Tuning a minibinder against 3-methylmercaptopropionyl-CoA ligase

The surface this binder covered on 3-methylmercaptopropionyl-CoA ligase, an enzyme from Alphaproteobacteria, was a patch of three phenylalanines beside a glycine loop, with charged residues around it. All structures here were predicted, and every verdict on binding was computed from them rather than measured.

Target sequence: MYTLVITGGFNVYPKEIEDEIDAIPGVFESAVIGLPHKDFGEGVTAVVVRSKEAGVDEKTILAALDGRLAKFKLPKRVVFVDELPRNTMGKVQKNVLREHFADLYIPSARAS

Starting binder, 76 residues: SDPDDISEEMLDFLKALYEEFGKDPEFARAFLRALENGDEGAIEILRKYFTENQYNFTIKLIRKYLKYKKKKKLKQ

Predicted starting complex, target first:
């Protein structure tokens, strides 16, 4: 199931990004979703499952993608989970991820 | 905070558009002229490179950038 992300009016196809992320050493699998963003409509977001005992972080993943994808397609954020949610047919449930991370781009009321 | 302010994400997006489309010399000249002074002819040229939604979003960012430049110039 493909879930098109539209950011700044541009179509971003999750599989293109997922294929690049999944090729990074230390990544087991990924799911790319669009989350609400006040400026862009949707923020491109990568949800990553790390390989066991791997230490790959957000900065490393974003750096690895730089130069491989047009910059407007790059995830704004990379977040990590232990596993991707799947239905009984084995398909990743991106709606569950979108609900879980729905507030990622919403500014905190707590000022610092 | 101000709906007219430009964010770092928006500046990065403008840079990304130039990197993606700027290999076309007509786009590059039009995009840079639009960012420099808001030239209406240059802005109209950009329309042929984008869908309506992409164009409207891009123009919004260009206008925010021009206001940002104006604010930065006044502080100097």

The binder met the patch mainly through helices 1 and 4. Its Phe13 touched the target's Phe10, Phe40 and Phe72, while its Leu17, Phe21 and Phe50 gathered around target Phe10. From helix 4, binder Gln54 and Phe57 reached the target's Gly9 and Gly8, respectively. Each step mutated the best design so far, initially this starting binder.

Step 1 changed phenylalanine 13 to tyrosine and glutamate 19 to aspartate, and was predicted to impair binding. Both sat on helix 1. Tyrosine brought a hydroxyl toward the target's phenylalanines, where it may have lacked a partner, and aspartate shortened a side chain that had rested on target Lys71. The variant could not be placed reliably, so its new contacts were unknown.

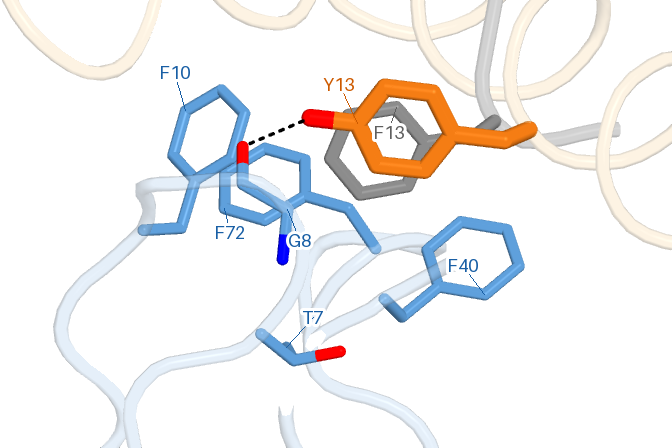
Phenylalanine 13 to tyrosine, with the old side chain gray, the new one orange, and target Thr7, Gly8, Phe10, Phe40 and Phe72 blue. Here and below, any dashes link polar atoms that lie close in one sampled model; the description keeps to bonds found in a majority of the models.

Step 2 combined phenylalanine 13 to threonine, phenylalanine 50 to tryptophan and glutamine 54 to tyrosine, and was strongly disfavored by the calculation. All three original residues had touched target Phe10, and Gln54 had hydrogen bonded to the backbone of target Gly9. No dependable complex emerged, perhaps because one ring vanished while two other side chains grew.

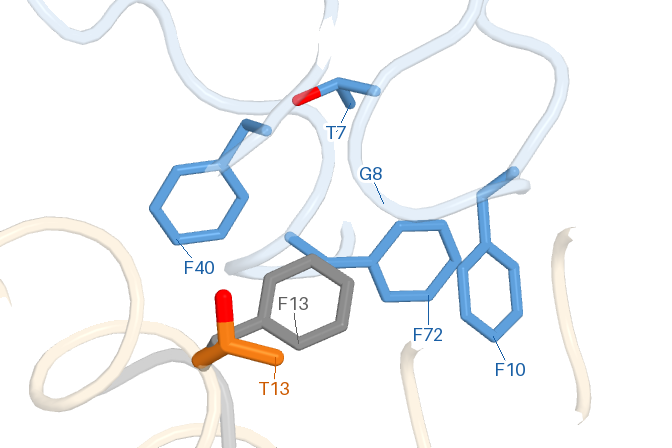
Phenylalanine 13 to threonine, overlaid on the earlier pose, near target Phe10, Phe40 and Phe72.

In step 3, methionine 10 to glutamine, glutamate 19 to lysine and phenylalanine 21 to tyrosine together underperformed badly in silico. Binder Met10 had lain against target Asp39 and Phe40, and glutamine offered a more polar surface. The new lysine might also have repelled target Lys71. With the binding geometry uncertain, no single mutation could be blamed.

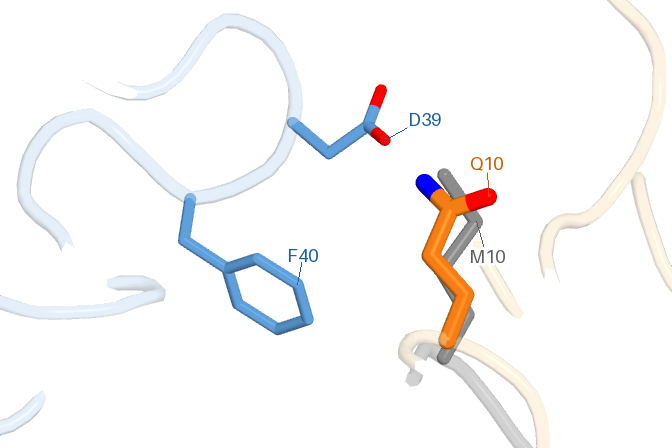
Methionine 10 to glutamine beside target Asp39 and Phe40.

Step 4, phenylalanine 21 to arginine with glutamine 54 to alanine, was expected to give a weaker binder. Arginine put a charge where a ring had met target Phe10, and alanine lacked the amide that had bonded to target Gly9. Either could explain why the model found no convincing placement.

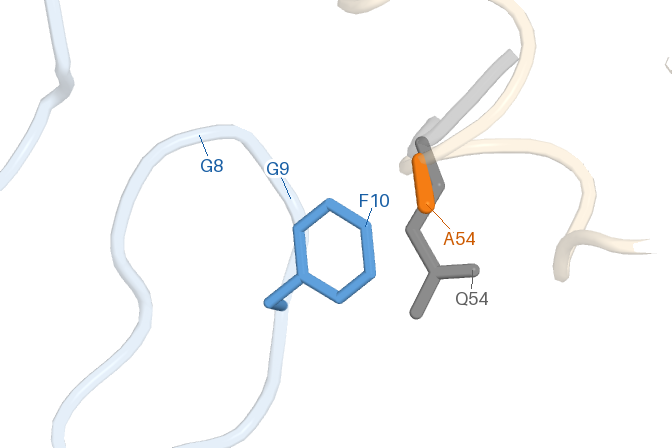
Glutamine 54 to alanine beside target Gly8, Gly9 and Phe10.

Step 5 took methionine 10 to tryptophan and leucine 17 to phenylalanine, and the calculation disfavored it. On helix 1, Met10 had contacted target Asp39 and Phe40, and Leu17 target Phe10. The replacements were still hydrophobic, but their rigid rings may have fitted poorly. The predicted complex was too uncertain to confirm that.

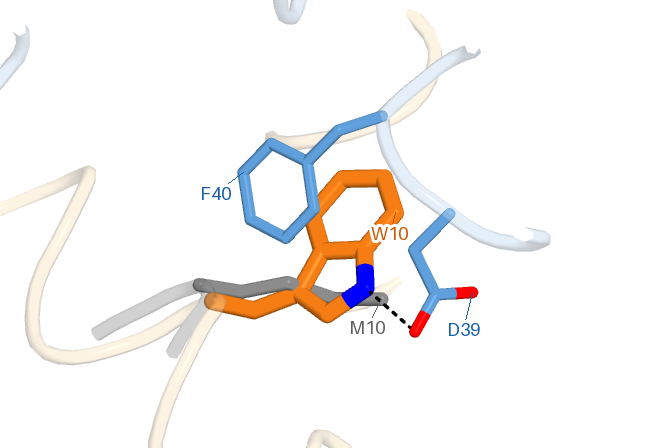
Methionine 10 to tryptophan near target Asp39 and Phe40.

Glutamate 9 to aspartate and methionine 10 to leucine, in step 6, were predicted to impair binding. Binder Glu9 had hydrogen bonded to target His37 and touched target Phe40, though close to the like charge of target Asp39. Branched leucine may have covered that edge less well than flexible methionine, but without a trustworthy pose the cause stayed open.

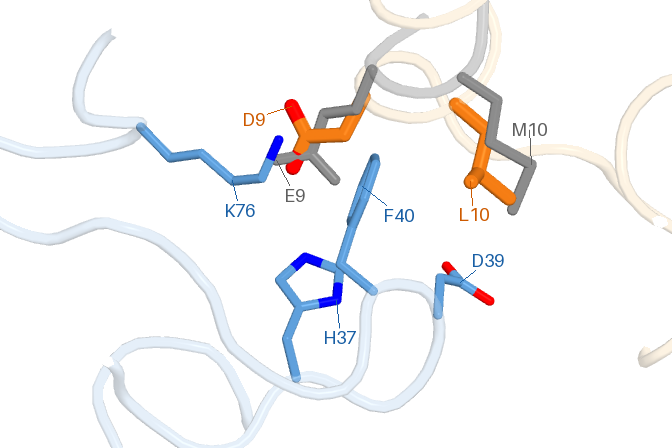
Glutamate 9 to aspartate and methionine 10 to leucine, with target His37, Asp39, Phe40 and Lys76.

Step 7 paired leucine 17 to serine with glutamine 54 to histidine and underperformed in silico. Serine offered little nonpolar surface to target Phe10, and histidine may not have matched glutamine's reach to the backbone of target Gly9. The new contacts could not be assigned.

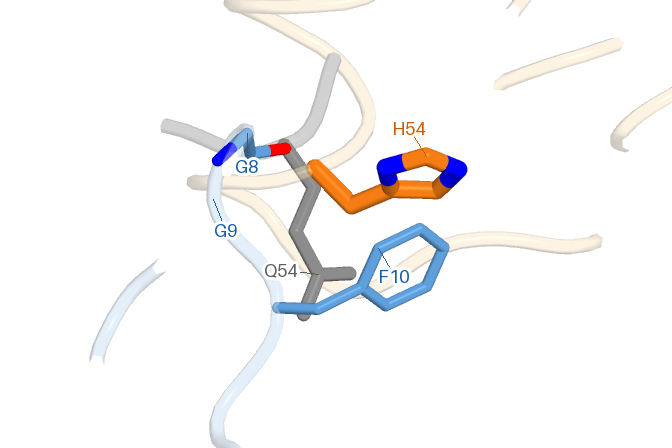
Glutamine 54 to histidine near target Gly8, Gly9 and Phe10.

Step 8 changed phenylalanine 21 to leucine and phenylalanine 57 to leucine, and the result was expected to be a much weaker binder. The first ring had met target Phe10, the second target Gly8 and Phe40. Glycine leaves backbone exposed for a flat ring to lie on, so leucine may have been the wrong shape. No clear binding mode remained.

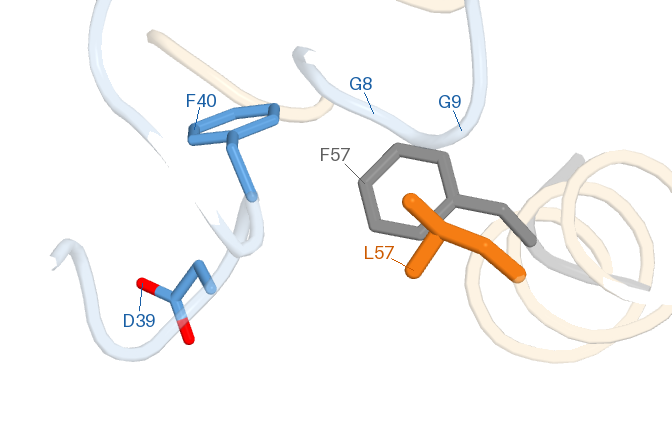
Phenylalanine 57 to leucine beside target Gly8, Gly9, Asp39 and Phe40.

In step 9, alanine 16 to glutamate plus glutamate 20 to tryptophan was disfavored by the calculation. Binder Ala16 had sat against target Lys71 and Phe72, and binder Glu20 against that same ring. Extra bulk could have held helix 1 away from this target helix, although the pose was too doubtful to tell.

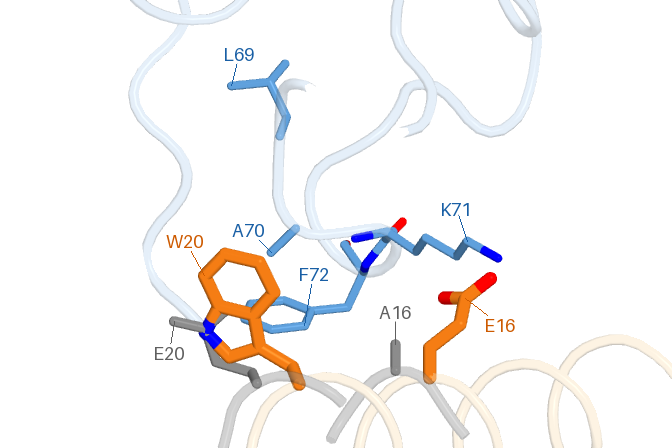
Alanine 16 to glutamate and glutamate 20 to tryptophan, with target Leu69, Ala70, Lys71 and Phe72.

Step 10, glutamate 20 to alanine with phenylalanine 57 to leucine, was predicted to impair binding severely. It trimmed side chains that had covered target Phe72 on one side and target Gly8 and Phe40 on the other. The binder had no reliable placement, and a second large loss involving Leu57 suggested that the ring mattered.

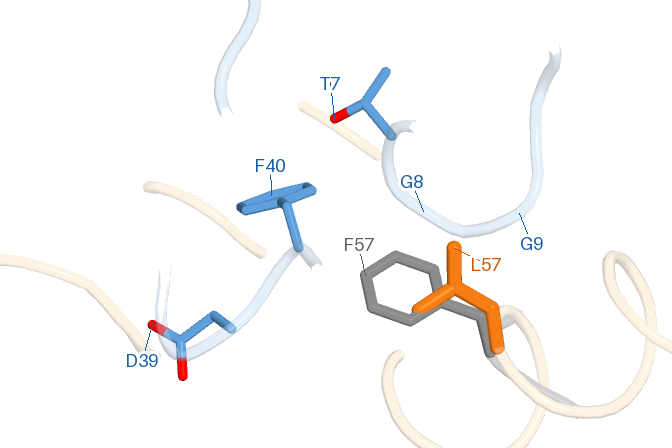
Phenylalanine 57 to leucine, overlaid on the earlier pose, near target Gly8, Gly9 and Phe40.

Step 11 brought phenylalanine 21 to tyrosine, threonine 51 to aspartate and glutamine 54 to phenylalanine, and it underperformed in silico. Thr51, in a binder loop, had only grazed target Gly9. Phenylalanine could not supply Gln54's hydrogen bond to that glycine, a plausible cost that the uncertain model could not separate from the other changes.

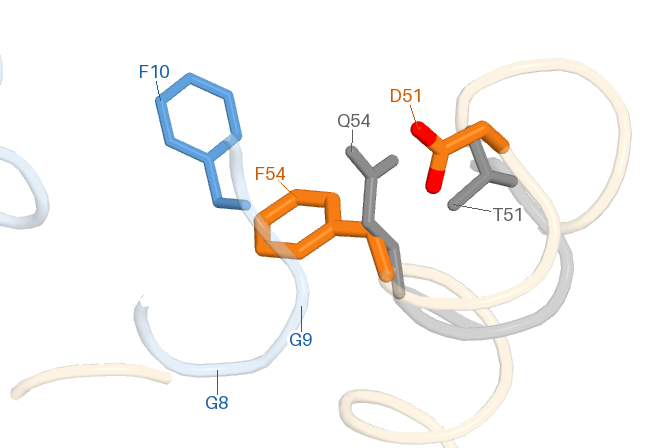
Glutamine 54 to phenylalanine and threonine 51 to aspartate beside target Gly8, Gly9 and Phe10.

Step 12 made three mutations, leucine 17 to phenylalanine, glutamate 20 to methionine and phenylalanine 57 to leucine, which the calculation heavily disfavored. The originals had touched target Phe10, Phe72 and Phe40, respectively. No credible complex formed, so added hydrophobic surface on helix 1 apparently did not offset losing the ring on helix 4.

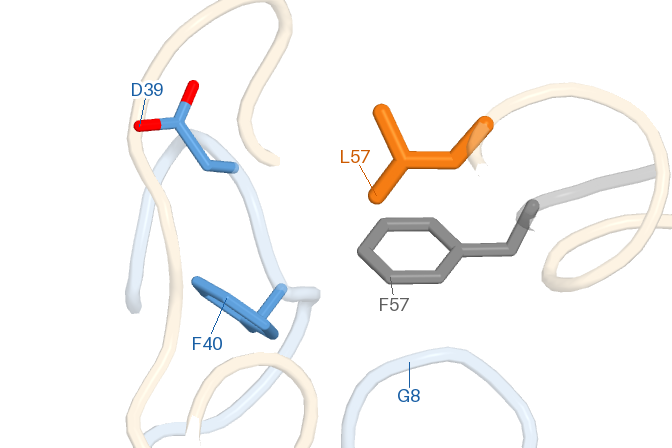
Phenylalanine 57 to leucine, laid onto the earlier pose, with target Gly8, Asp39 and Phe40.

With glutamate 19 to glutamine and glutamate 20 to proline, step 13 was expected to yield a far weaker binder. The glutamates had leaned on target Lys71 and Phe72. Proline lacks a backbone amide hydrogen and may have distorted helix 1, while two negative charges disappeared near the target's lysines. The resulting interface was unresolved.

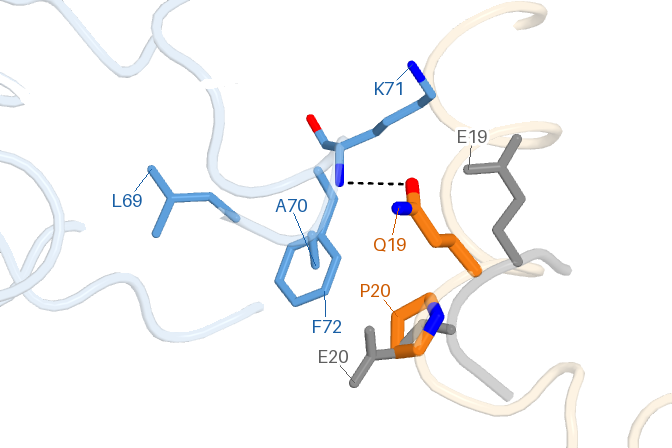
Glutamate 19 to glutamine and glutamate 20 to proline near target Ala70, Lys71 and Phe72.

Step 14, glutamate 19 to tyrosine and phenylalanine 57 to asparagine, underperformed by a wide margin in silico. It removed an acid beside target Lys71 and put a small polar group where a ring had covered target Gly8 and Phe40. Both changes could have contributed, though no pose was dependable. The starting binder remained the best design so far.

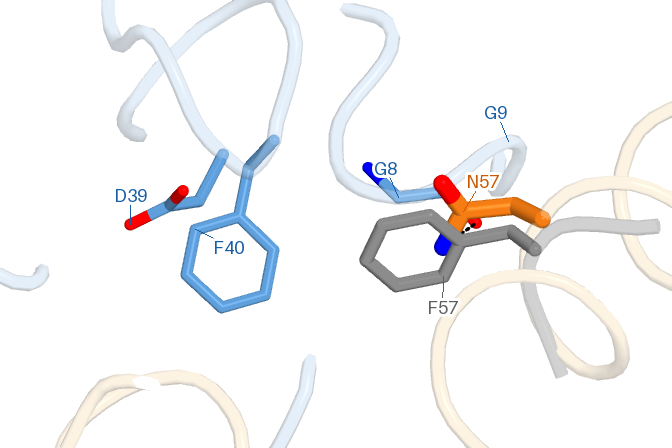
Phenylalanine 57 to asparagine beside target Gly8, Gly9, Asp39 and Phe40.

Step 15 changed alanine 16 to glycine and phenylalanine 21 to tyrosine, and was predicted to improve binding greatly. Where alanine had pressed on target Lys71 and Phe72, glycine only brushed them and Ala70, while binder Tyr21 kept the contact with target Phe10. Elsewhere, binder Asp12 and Lys15 gained contact with target Lys71, and binder Phe13 reached target Thr7. Binder Glu9 lost its hydrogen bond to target His37, and binder Glu19 its packing against target Lys71.

Removing a methyl group may have let helix 1 settle differently, despite glycine's usual cost to a helix. Tyr21 had appeared in two losing combinations, but neither mutation was tested alone, so the credit belonged to the pair. Both were carried forward.

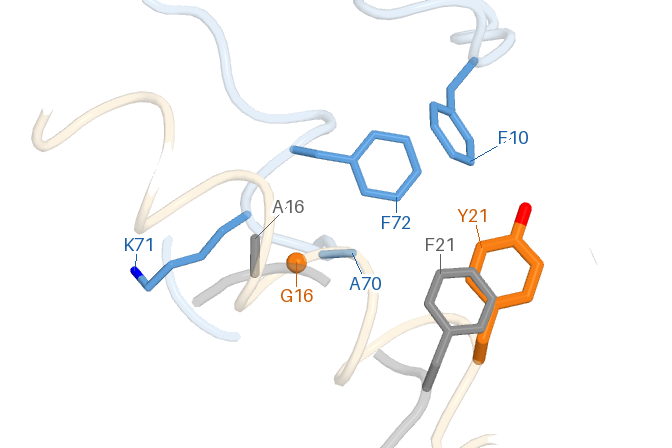
Alanine 16 to glycine and phenylalanine 21 to tyrosine, with target Phe10, Ala70, Lys71 and Phe72.

Step 16 added glutamate 9 to leucine and phenylalanine 13 to isoleucine, and was sharply disfavored by the calculation against the new best design so far. Binder Glu9 had touched target Phe40, while Phe13 had spanned target Thr7, Phe10, Phe40 and Phe72. Shorter, branched isoleucine probably could not bridge them, and the binder lost its well-defined placement.

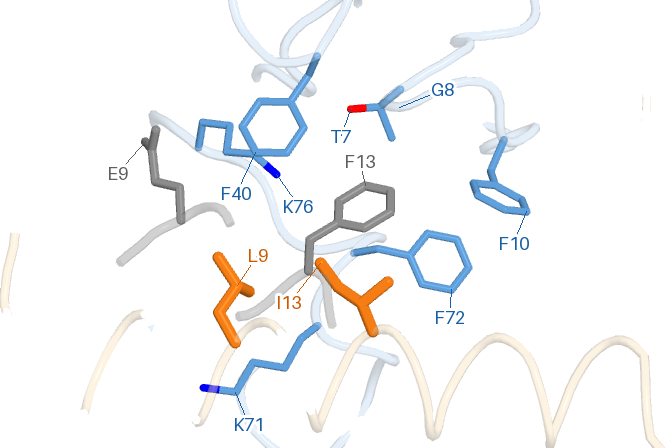
Phenylalanine 13 to isoleucine and glutamate 9 to leucine near target Thr7, Phe10, Phe40 and Phe72.

In step 17, phenylalanine 13 to leucine with glutamate 19 to asparagine was predicted to impair binding substantially. The central ring was lost again, along with a glutamate that had hydrogen bonded to the backbone of target Lys71. The new contacts were indeterminate, but the result suggested that hydrophobicity alone was insufficient at position 13.

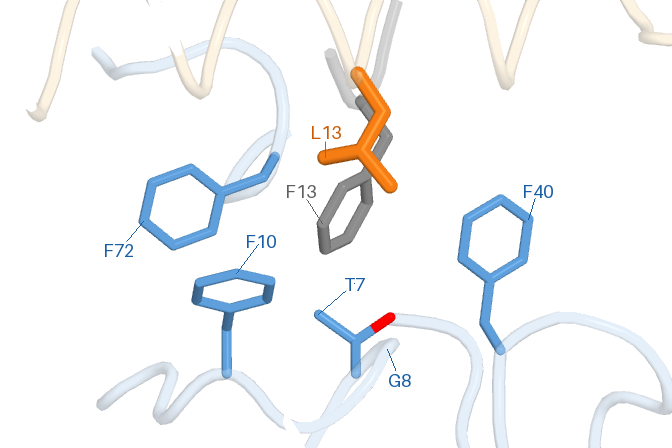
Phenylalanine 13 to leucine among target Thr7, Gly8, Phe10, Phe40 and Phe72.

Step 18, serine 1 to methionine and glutamate 9 to tyrosine, underperformed in silico. Binder residue 1 made no lasting contact with the target in either form. Tyr9 kept the contact with target Phe40, and also lay against target Lys76 and hydrogen bonded to its backbone. Those added contacts did not explain the loss, and neither mutation was kept.

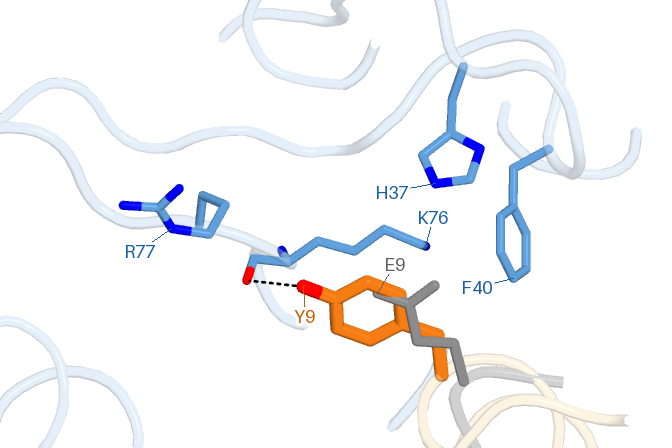
Glutamate 9 to tyrosine beside target His37, Phe40, Lys76 and Arg77.

Step 19 combined glutamate 9 to aspartate, lysine 15 to valine and asparagine 53 to glutamine, and outperformed the best design so far in silico. Binder Asp9 still touched target Phe40. Val15 kept the contact with target Lys71 without placing a positive charge beside it, which plausibly relieved repulsion. On helix 4, Asn53 had only skimmed target Gly8, whereas the longer Gln53 rested on target Gly9. Their separate contributions were unknown, and all three were kept.

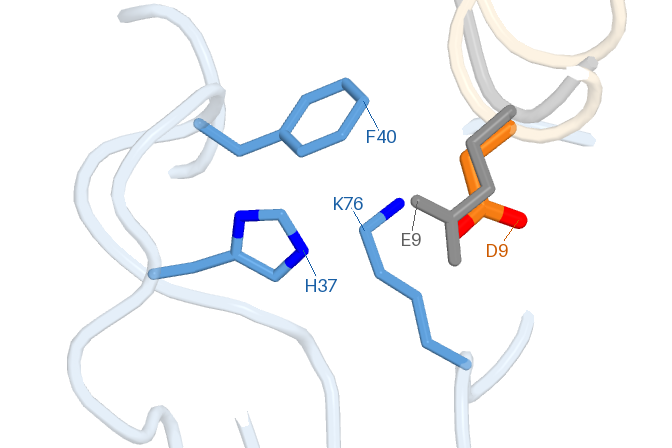
Glutamate 9 to aspartate near target His37, Phe40 and Lys76.

That design was the best overall, carrying Asp9, Val15, Gly16, Tyr21 and Gln53. It had a confidently modelled interface and was expected to be a much stronger binder than the start.

Final binder: SDPDDISEDMLDFLVGLYEEYGKDPEFARAFLRALENGDEGAIEILRKYFTEQQYNFTIKLIRKYLKYKKKKKLKQ

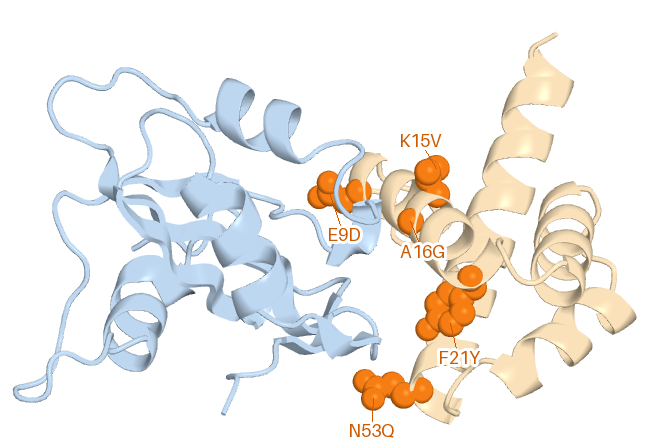
The whole final complex, with the target pale blue, the binder pale orange and side chains that differ from the start as orange spheres.

Against this target, the predictions favored a closely fitted aromatic core: binder Phe13 among the target's three phenylalanines, Phe57 over target Gly8 and Phe40, and Leu17, Tyr21 and Phe50 around target Phe10. They also favored Gln54 for its hydrogen bond to the backbone of target Gly9, and flexible Met10 beside target Asp39. Every variant that replaced Phe13, Gln54 or Phe57 lost ground, and heavily whenever position 13 or 57 lost its ring, though other mutations always came along.

Around that core, the preferred binder had tiny Gly16, together with Tyr21, and uncharged Val15 beside target Lys71, together with Asp9 and Gln53. It retained Glu19, bonded to the backbone of target Lys71, and Glu20, which ended in a salt bridge with target Lys73. The calculations disfavored combinations that swapped core rings for aliphatic or polar side chains, enlarged binder positions 10, 16 or 17, or replaced either of those glutamates.